# Fitting a minibinder to a ring-cleaving dioxygenase

How does a small helical protein grip a surface where aromatic rings lie among charges of both signs? This site on a ring-cleaving dioxygenase from Halobacteria has strands bearing tyrosines, a tryptophan and arginines, next to loops rich in glutamate.

The target sequence: MDVVDLDHVAIRVSDLDRALSFYHDLLGMELRDRERYDAGEVPYVAVVAGGRHVHIVPTEEEFTVEREHICFLLRSSEVDSREELEDLLDRLREEGIEVEEGEPYRRYGAYGRAWAAYVRDPDGRRVELKIH

The starting binder, 87 residues long: GNPIAEFIVDDLVENAPYFKSLRVVVAFIFSNLDNMGVDDASIIDDIRDGLREALKSHPSALLEEAAREAPSIKAEYAAKLEAYRRQ

All structures and binding outcomes here are computer predictions rather than measurements. Each round edits the working design, meaning the best binder so far, and is compared with it.

## Round 1

Does glycine 37 to isoleucine impair binding? No, predicted binding is left about intact. This binder loop position grazes target Arg67, and isoleucine also brushes target Glu68, while binder Glu14 stops packing against target Arg106. The edit is not kept.

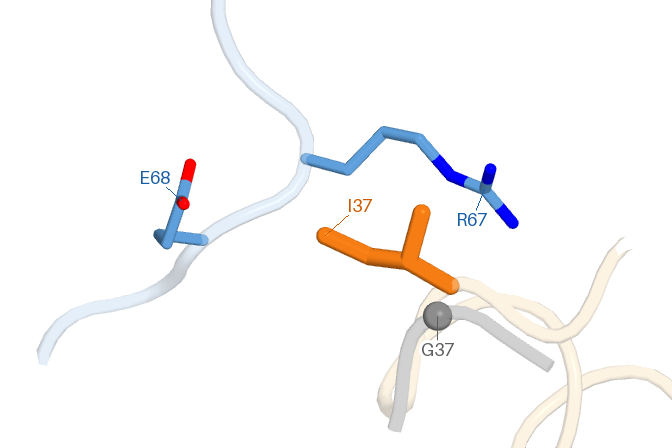
Glycine 37 to isoleucine near target Arg67 and Glu68, with the old residue gray, the new one orange and the target's residues blue. Only one of the repeated predictions is pictured each time, with dashes for its possible hydrogen bonds; only those that persist from model to model count as bonds in the text.

## Round 2

Is complex formation favoured or disfavoured by aspartate 11 to glutamine with aspartate 34 to valine? Disfavoured, in the prediction. Binder Asp11 in helix 1 and Asp34 in helix 2 form salt bridges with target Arg113 and Arg67, respectively. Removing both charges plausibly hurts, though the variant cannot be placed reliably. Both aspartates stay.

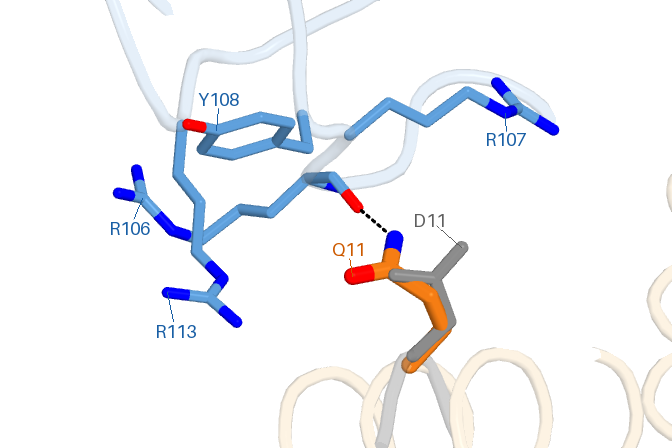
Aspartate 11 to glutamine, with target Arg106, Arg107, Tyr108 and Arg113.

## Round 3

Suppose asparagine 15 to glutamine and phenylalanine 19 to tryptophan were present: would the binder be poorer? Yes, it is predicted to be. Both original residues rest against target Tyr105, and binder Asn15 hydrogen-bonds to the backbone of target Arg106. Larger side chains may spoil this fit, but the new arrangement is uncertain. Neither edit is kept.

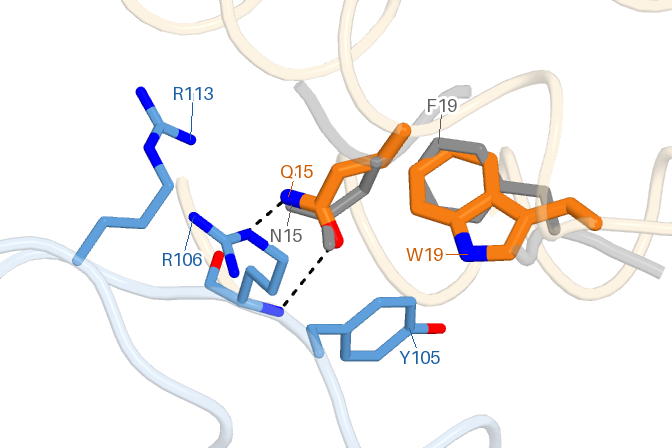
Asparagine 15 to glutamine and phenylalanine 19 to tryptophan, with target Tyr105, Arg106 and Arg113.

## Round 4

Which way does binding move with phenylalanine 7 to methionine, asparagine 15 to methionine, valine 24 to phenylalanine and serine 31 to tyrosine? Downward, as computed. The original residues meet target Tyr108, Tyr105, Arg106, Gly102 and Arg126. Methionine cannot reproduce an amide's hydrogen bonding, but with no dependable structure, no single edit can be blamed. All are dropped.

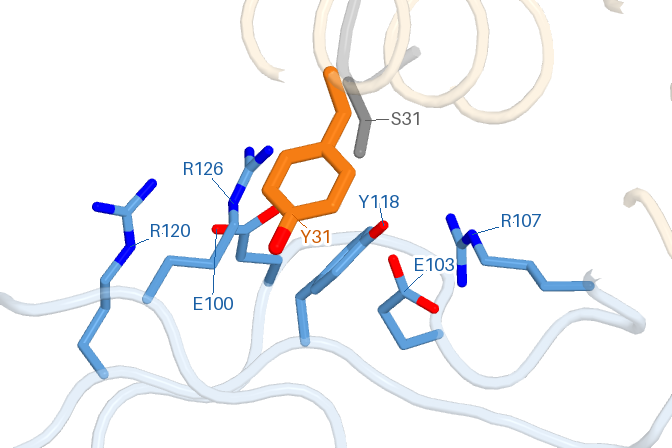
Serine 31 to tyrosine, overlaid on the earlier design's pose, with target residues including Arg107, Tyr118 and Arg126.

## Round 5

Are glutamate 14 to glutamine, serine 31 to phenylalanine, asparagine 35 to aspartate and valine 38 to glutamate tolerated without loss of affinity? No, predicted affinity falls. Glutamine cannot keep binder Glu14's salt bridge to target Arg106, and binder Asn35's hydrogen bonds to target Tyr118 and Arg126 may suffer. The new contacts are unresolved, and the working design stands.

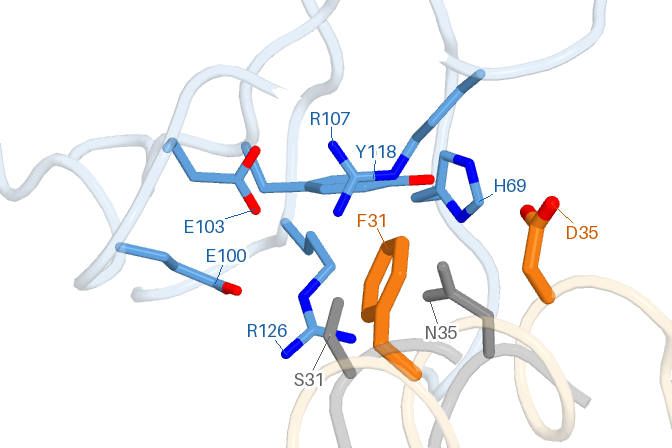
Serine 31 to phenylalanine and asparagine 35 to aspartate, with target residues including His69, Tyr118 and Arg126.

## Round 6

Does valine 24 to histidine favour binding or disfavour it? It strongly favours predicted binding. In binder helix 2, valine lies against target Gly102, whereas histidine also reaches target Glu101. Binder Arg23 gains a salt bridge to that glutamate, and binder Phe28 gains packing against target Arg107. A polar ring may suit this acidic loop and help seat the helix. The edit joins the working design.

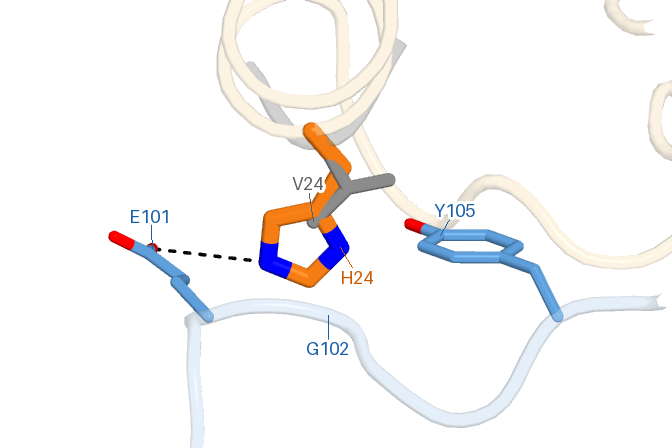
Valine 24 to histidine, with target Glu101, Gly102 and Tyr105.

## Round 7

Do aspartate 10 to isoleucine, arginine 23 to methionine, leucine 33 to lysine and aspartate 34 to serine impair binding? Yes, modelled binding is severely impaired. Binder positions 23 and 34 lose their salt bridges to target Glu101 and Arg67, and binder Phe28 leaves target Arg107. Positions 10 and 33 had little contact to lose, making the bridges likelier causes. Nothing is kept.

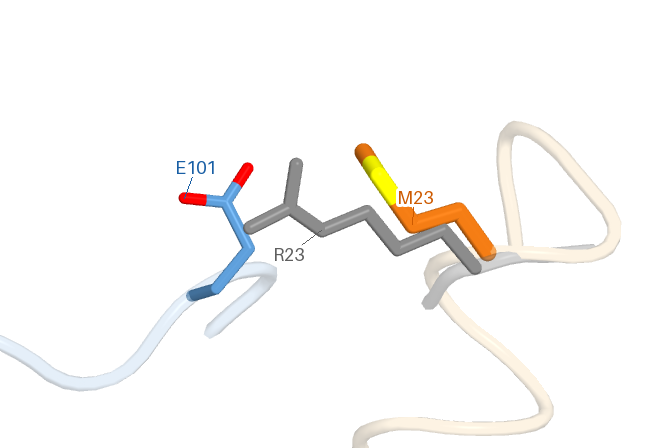
Arginine 23 to methionine, with target Glu101.

## Round 8

Is complex formation favoured or disfavoured by phenylalanine 28 to aspartate? It is predicted to be disfavoured. The aspartate still meets target Tyr105 and makes a salt bridge with target Arg107, but binder His24 loses its packing against target Glu101. Polar gains here and elsewhere apparently cannot replace the ring's broad surface. Phenylalanine stays.

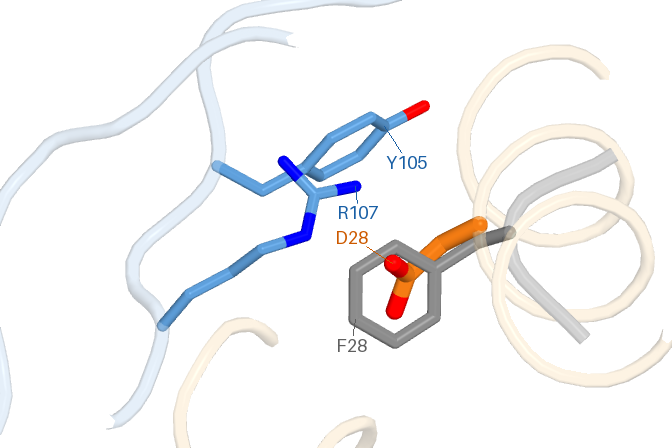
Phenylalanine 28 to aspartate, with target Tyr105 and Arg107.

## Round 9

Suppose serine 31 to glutamine and tyrosine 84 to arginine were present: would the binder be poorer? No, the prediction is a better one. Binder Ser31 hydrogen-bonds to target Arg126; the longer glutamine instead bonds to target Glu100, Glu103 and Arg107 and lies against target Tyr118. An amide both donates and accepts hydrogen bonds, which suits mixed charges.

In helix 4, binder position 84 trades packing against target Arg67 for a like charge beside it. Glutamine therefore seems the likelier contributor, though it is not tested alone. Both edits carry forward.

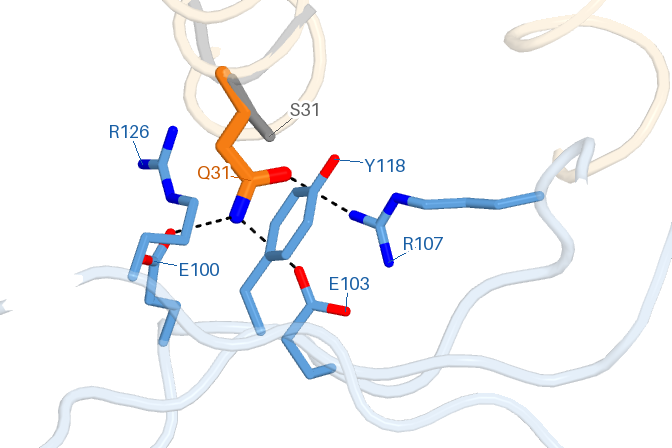
Serine 31 to glutamine, with target Glu100, Glu103, Arg107, Tyr118 and Arg126.

## Round 10

Which way does binding move with histidine 24 to glutamate, glutamine 31 to serine, aspartate 34 to glutamate and isoleucine 44 to leucine? Downward, in the model. Binder position 24 loses target Glu101, and position 31 swaps its network for a bond to target Arg126. Despite keeping its charge, binder position 34 loses salt bridges to target Arg67 and Arg126, hinting that length matters. The set is discarded.

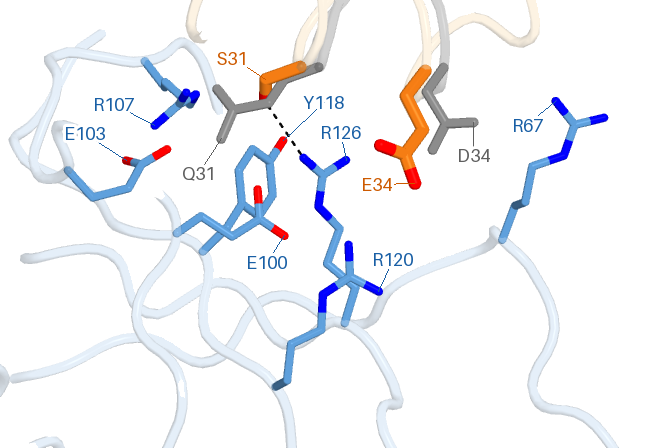
Glutamine 31 to serine and aspartate 34 to glutamate, with target residues including Arg67, Arg107 and Arg126.

## Round 11

Is asparagine 32 to glutamate tolerated without loss of affinity? Yes, expected affinity is about unchanged. Neither side chain holds a lasting target contact from this helix 2 position, although binder Glu14 gains a salt bridge to target Arg113. The working design stands.

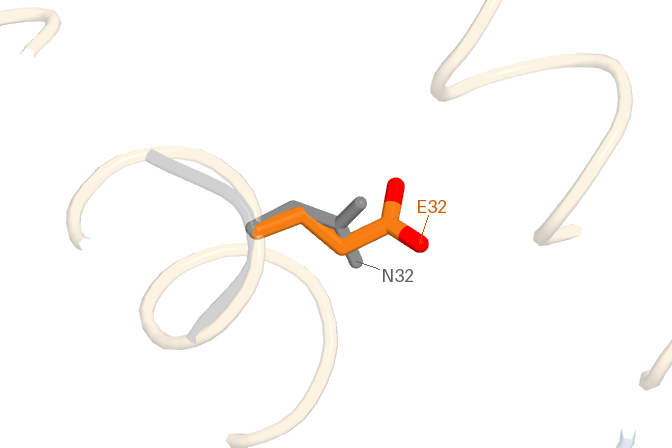
Asparagine 32 to glutamate, with no target residue near enough to draw.

## Round 12

Does isoleucine 44 to leucine favour binding or disfavour it? Neither, the prediction suggests. This conservative swap in binder helix 3 has no stable target contact before or after, so it probably contributes little to the loss in round 10. It is not adopted.

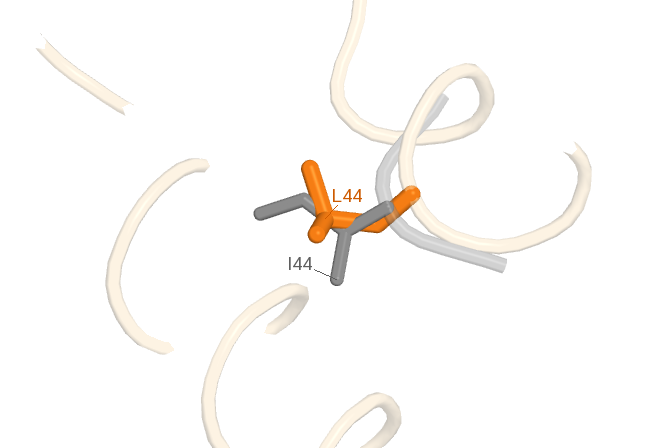
Isoleucine 44 to leucine, with no target residue within drawing range.

## Round 13

Does glycine 37 to isoleucine impair binding of the present working design? Yes, predicted binding is impaired. Isoleucine now presses against target Arg67, which glycine only skims. That added contact does not explain the loss, but the contrast with round 1 suggests that the surrounding sequence matters. The edit is dropped.

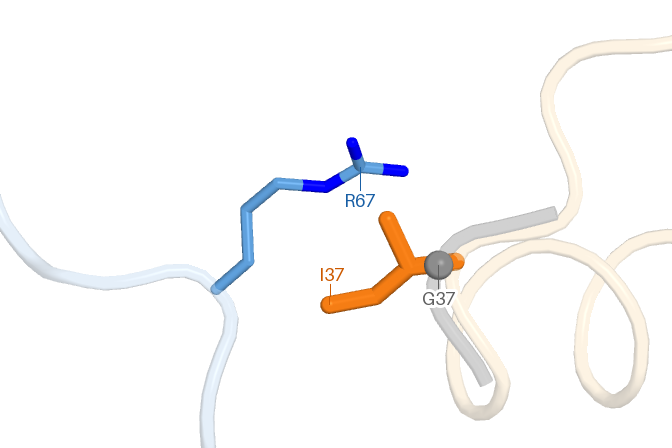
Glycine 37 to isoleucine, with target Arg67.

## Round 14

Is complex formation favoured or disfavoured by phenylalanine 19 to leucine with glutamine 31 to serine? Strongly disfavoured, as modelled. Leucine still meets target Tyr105, but serine gives up target Glu100, Glu103, Arg107 and Tyr118 for Arg126. Binder Asp34 also loses its bridge to target Arg67. The thinner polar network probably contributes, and neither edit is kept.

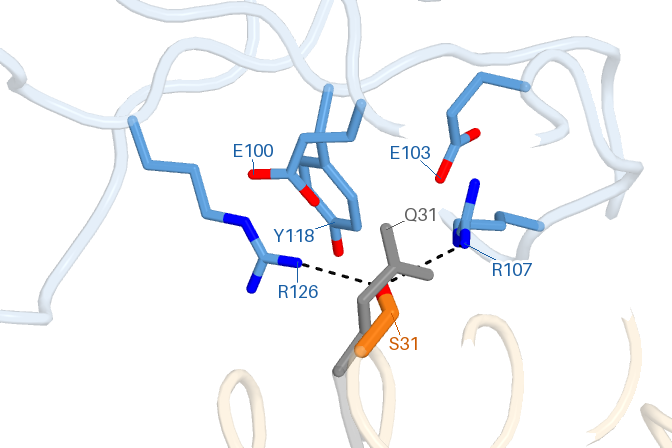
Glutamine 31 to serine, with target Glu100, Glu103, Arg107, Tyr118 and Arg126.

## Round 15

Suppose phenylalanine 19 to leucine and aspartate 39 to alanine were present: would the binder be poorer? Yes, by prediction. Both sit in binder loops. Leucine keeps contact with target Tyr105 without offering a ring, while alanine removes a salt bridge to target Arg67. Either could be responsible, and both are dropped.

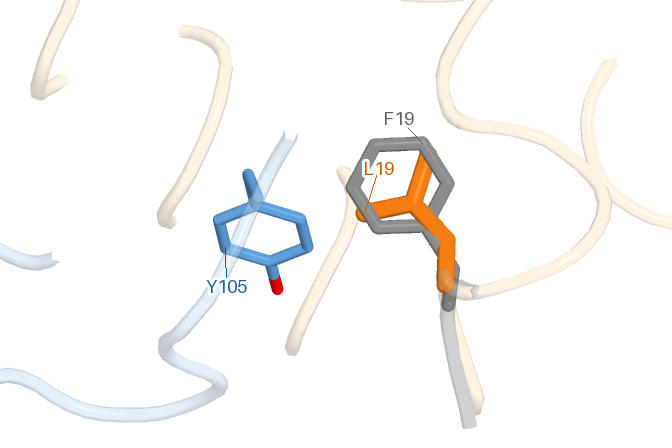
Phenylalanine 19 to leucine, with target Tyr105.

## Round 16

Which way does binding move with aspartate 10 to lysine, histidine 24 to tyrosine, phenylalanine 28 to valine and aspartate 39 to tyrosine? Sharply downward, as computed. Binder Tyr24 misses target Glu101, binder Val28 offers target Tyr105 a smaller side chain, and binder Tyr39 replaces the salt bridge to target Arg67 with packing. Together these seem to outweigh new contacts from helix 1. None is kept.

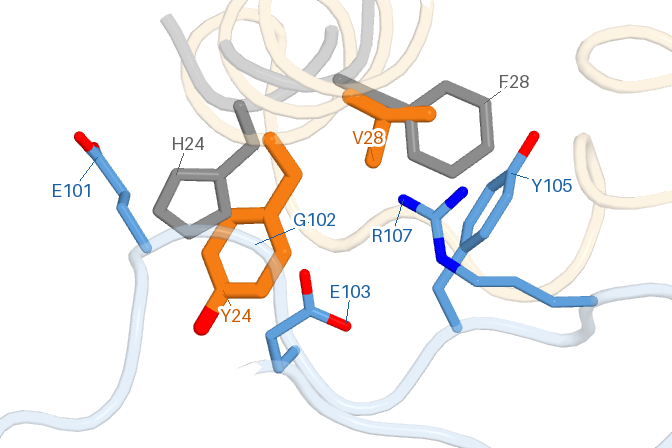
Histidine 24 to tyrosine and phenylalanine 28 to valine, with target residues including Glu101, Gly102 and Tyr105.

## Round 17

Are arginine 48 to glutamate and glutamate 69 to asparagine tolerated without loss of affinity? Yes, predicted affinity hardly moves. These positions in binder helices 3 and 4 make no persistent target contact in either form, which probably explains why even a charge reversal passes. The working design stands.

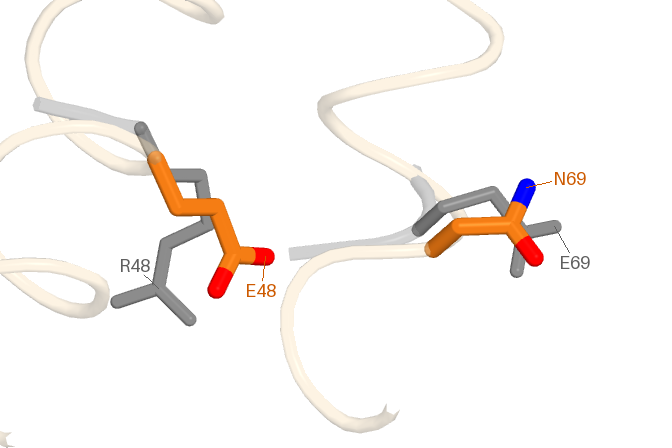
Arginine 48 to glutamate and glutamate 69 to asparagine, with no target residue close enough to show.

## Round 18

Do alanine 27 to aspartate, asparagine 32 to glutamate, asparagine 35 to serine and glycine 37 to isoleucine favour binding or disfavour it? Together they favour predicted binding. Binder Glu32 now forms a salt bridge with target Arg107. Binder Ser35 keeps the hydrogen bond to target Tyr118 and nestles against it and target Arg126. Binder Ile37 lies against target Arg67 and Glu68, and binder Asp34 adds a bridge to target Arg120.

There are possible costs: binder Asp27 sits near the like charge of target Glu100, and binder His24 loses its packing. Since the edits at 32 and 37 bring no gain alone, the benefit may come from the other two or from the combination. All four carry forward.

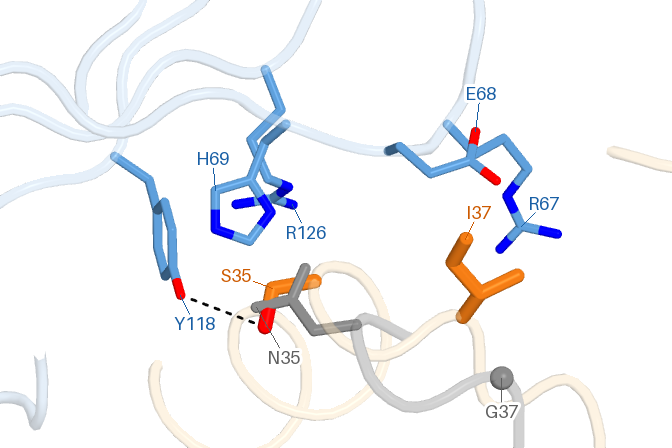
Asparagine 35 to serine and glycine 37 to isoleucine, with target Arg67, Glu68, His69, Tyr118 and Arg126.

## Round 19

Do phenylalanine 7 to asparagine, serine 35 to asparagine, isoleucine 37 to leucine and serine 57 to aspartate impair binding? Yes, predicted binding drops steeply. Binder position 7 loses target Tyr108 and position 37 loses target Glu68, while position 57 stays unengaged. Binder Asp34 loses its bridge to target Arg120, perhaps because it needs a small neighbour at 35. The causes cannot be separated, and the set is discarded.

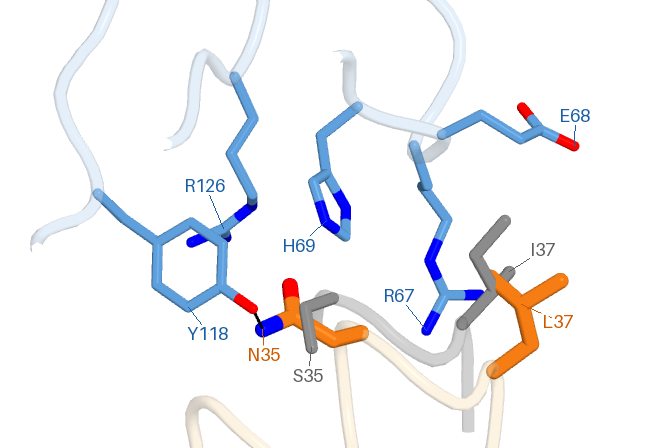
Serine 35 to asparagine and isoleucine 37 to leucine, with target Arg67, Glu68, His69, Tyr118 and Arg126.

## What this target wants

The best design overall combines the edits of rounds 6, 9 and 18. Its interface is confidently modelled, and it is predicted to bind far better than the start.

Its sequence: GNPIAEFIVDDLVENAPYFKSLRHVVDFIFQELDSMIVDDASIIDDIRDGLREALKSHPSALLEEAAREAPSIKAEYAAKLEARRRQ

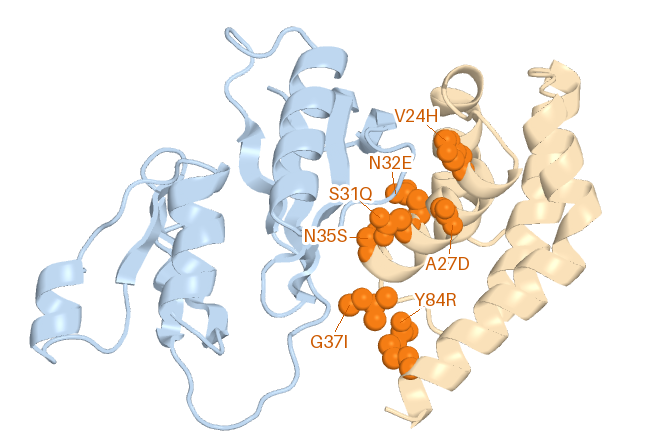
The whole final complex, with the target pale blue, the binder pale orange and side chains that differ from the start as orange spheres.

The predictions favour keeping the binder's aromatic packing: Phe7 against target Tyr108, and Phe19 and Phe28 against target Tyr105. Of these, only position 28 is tested alone. Along helix 1, binder Asn15 bonds to the backbone of target Arg106, and binder Tyr18, never edited, lies against target Trp115.

They also favour acids facing the target's arginines. Binder Asp11, Glu14, Glu32 and Asp39 pair with target Arg113, Arg106, Arg107 and Arg67, respectively, while the short binder Asp34 engages target Arg67, Arg120 and Arg126. Binder position 31 does best with glutamine's long amide, which ends up against target Glu100 and Tyr118 and bonded to target Arg126. A small serine at 35 and a branched isoleucine at 37 are supported only as part of a group. Histidine at 24 gives the clearest single gain, although its packing does not persist in the final complex.

The predictions argue against trading a packed ring for a charge, stripping salt bridges or shortening binder Gln31, and they show no benefit from the edits confined to positions away from the interface.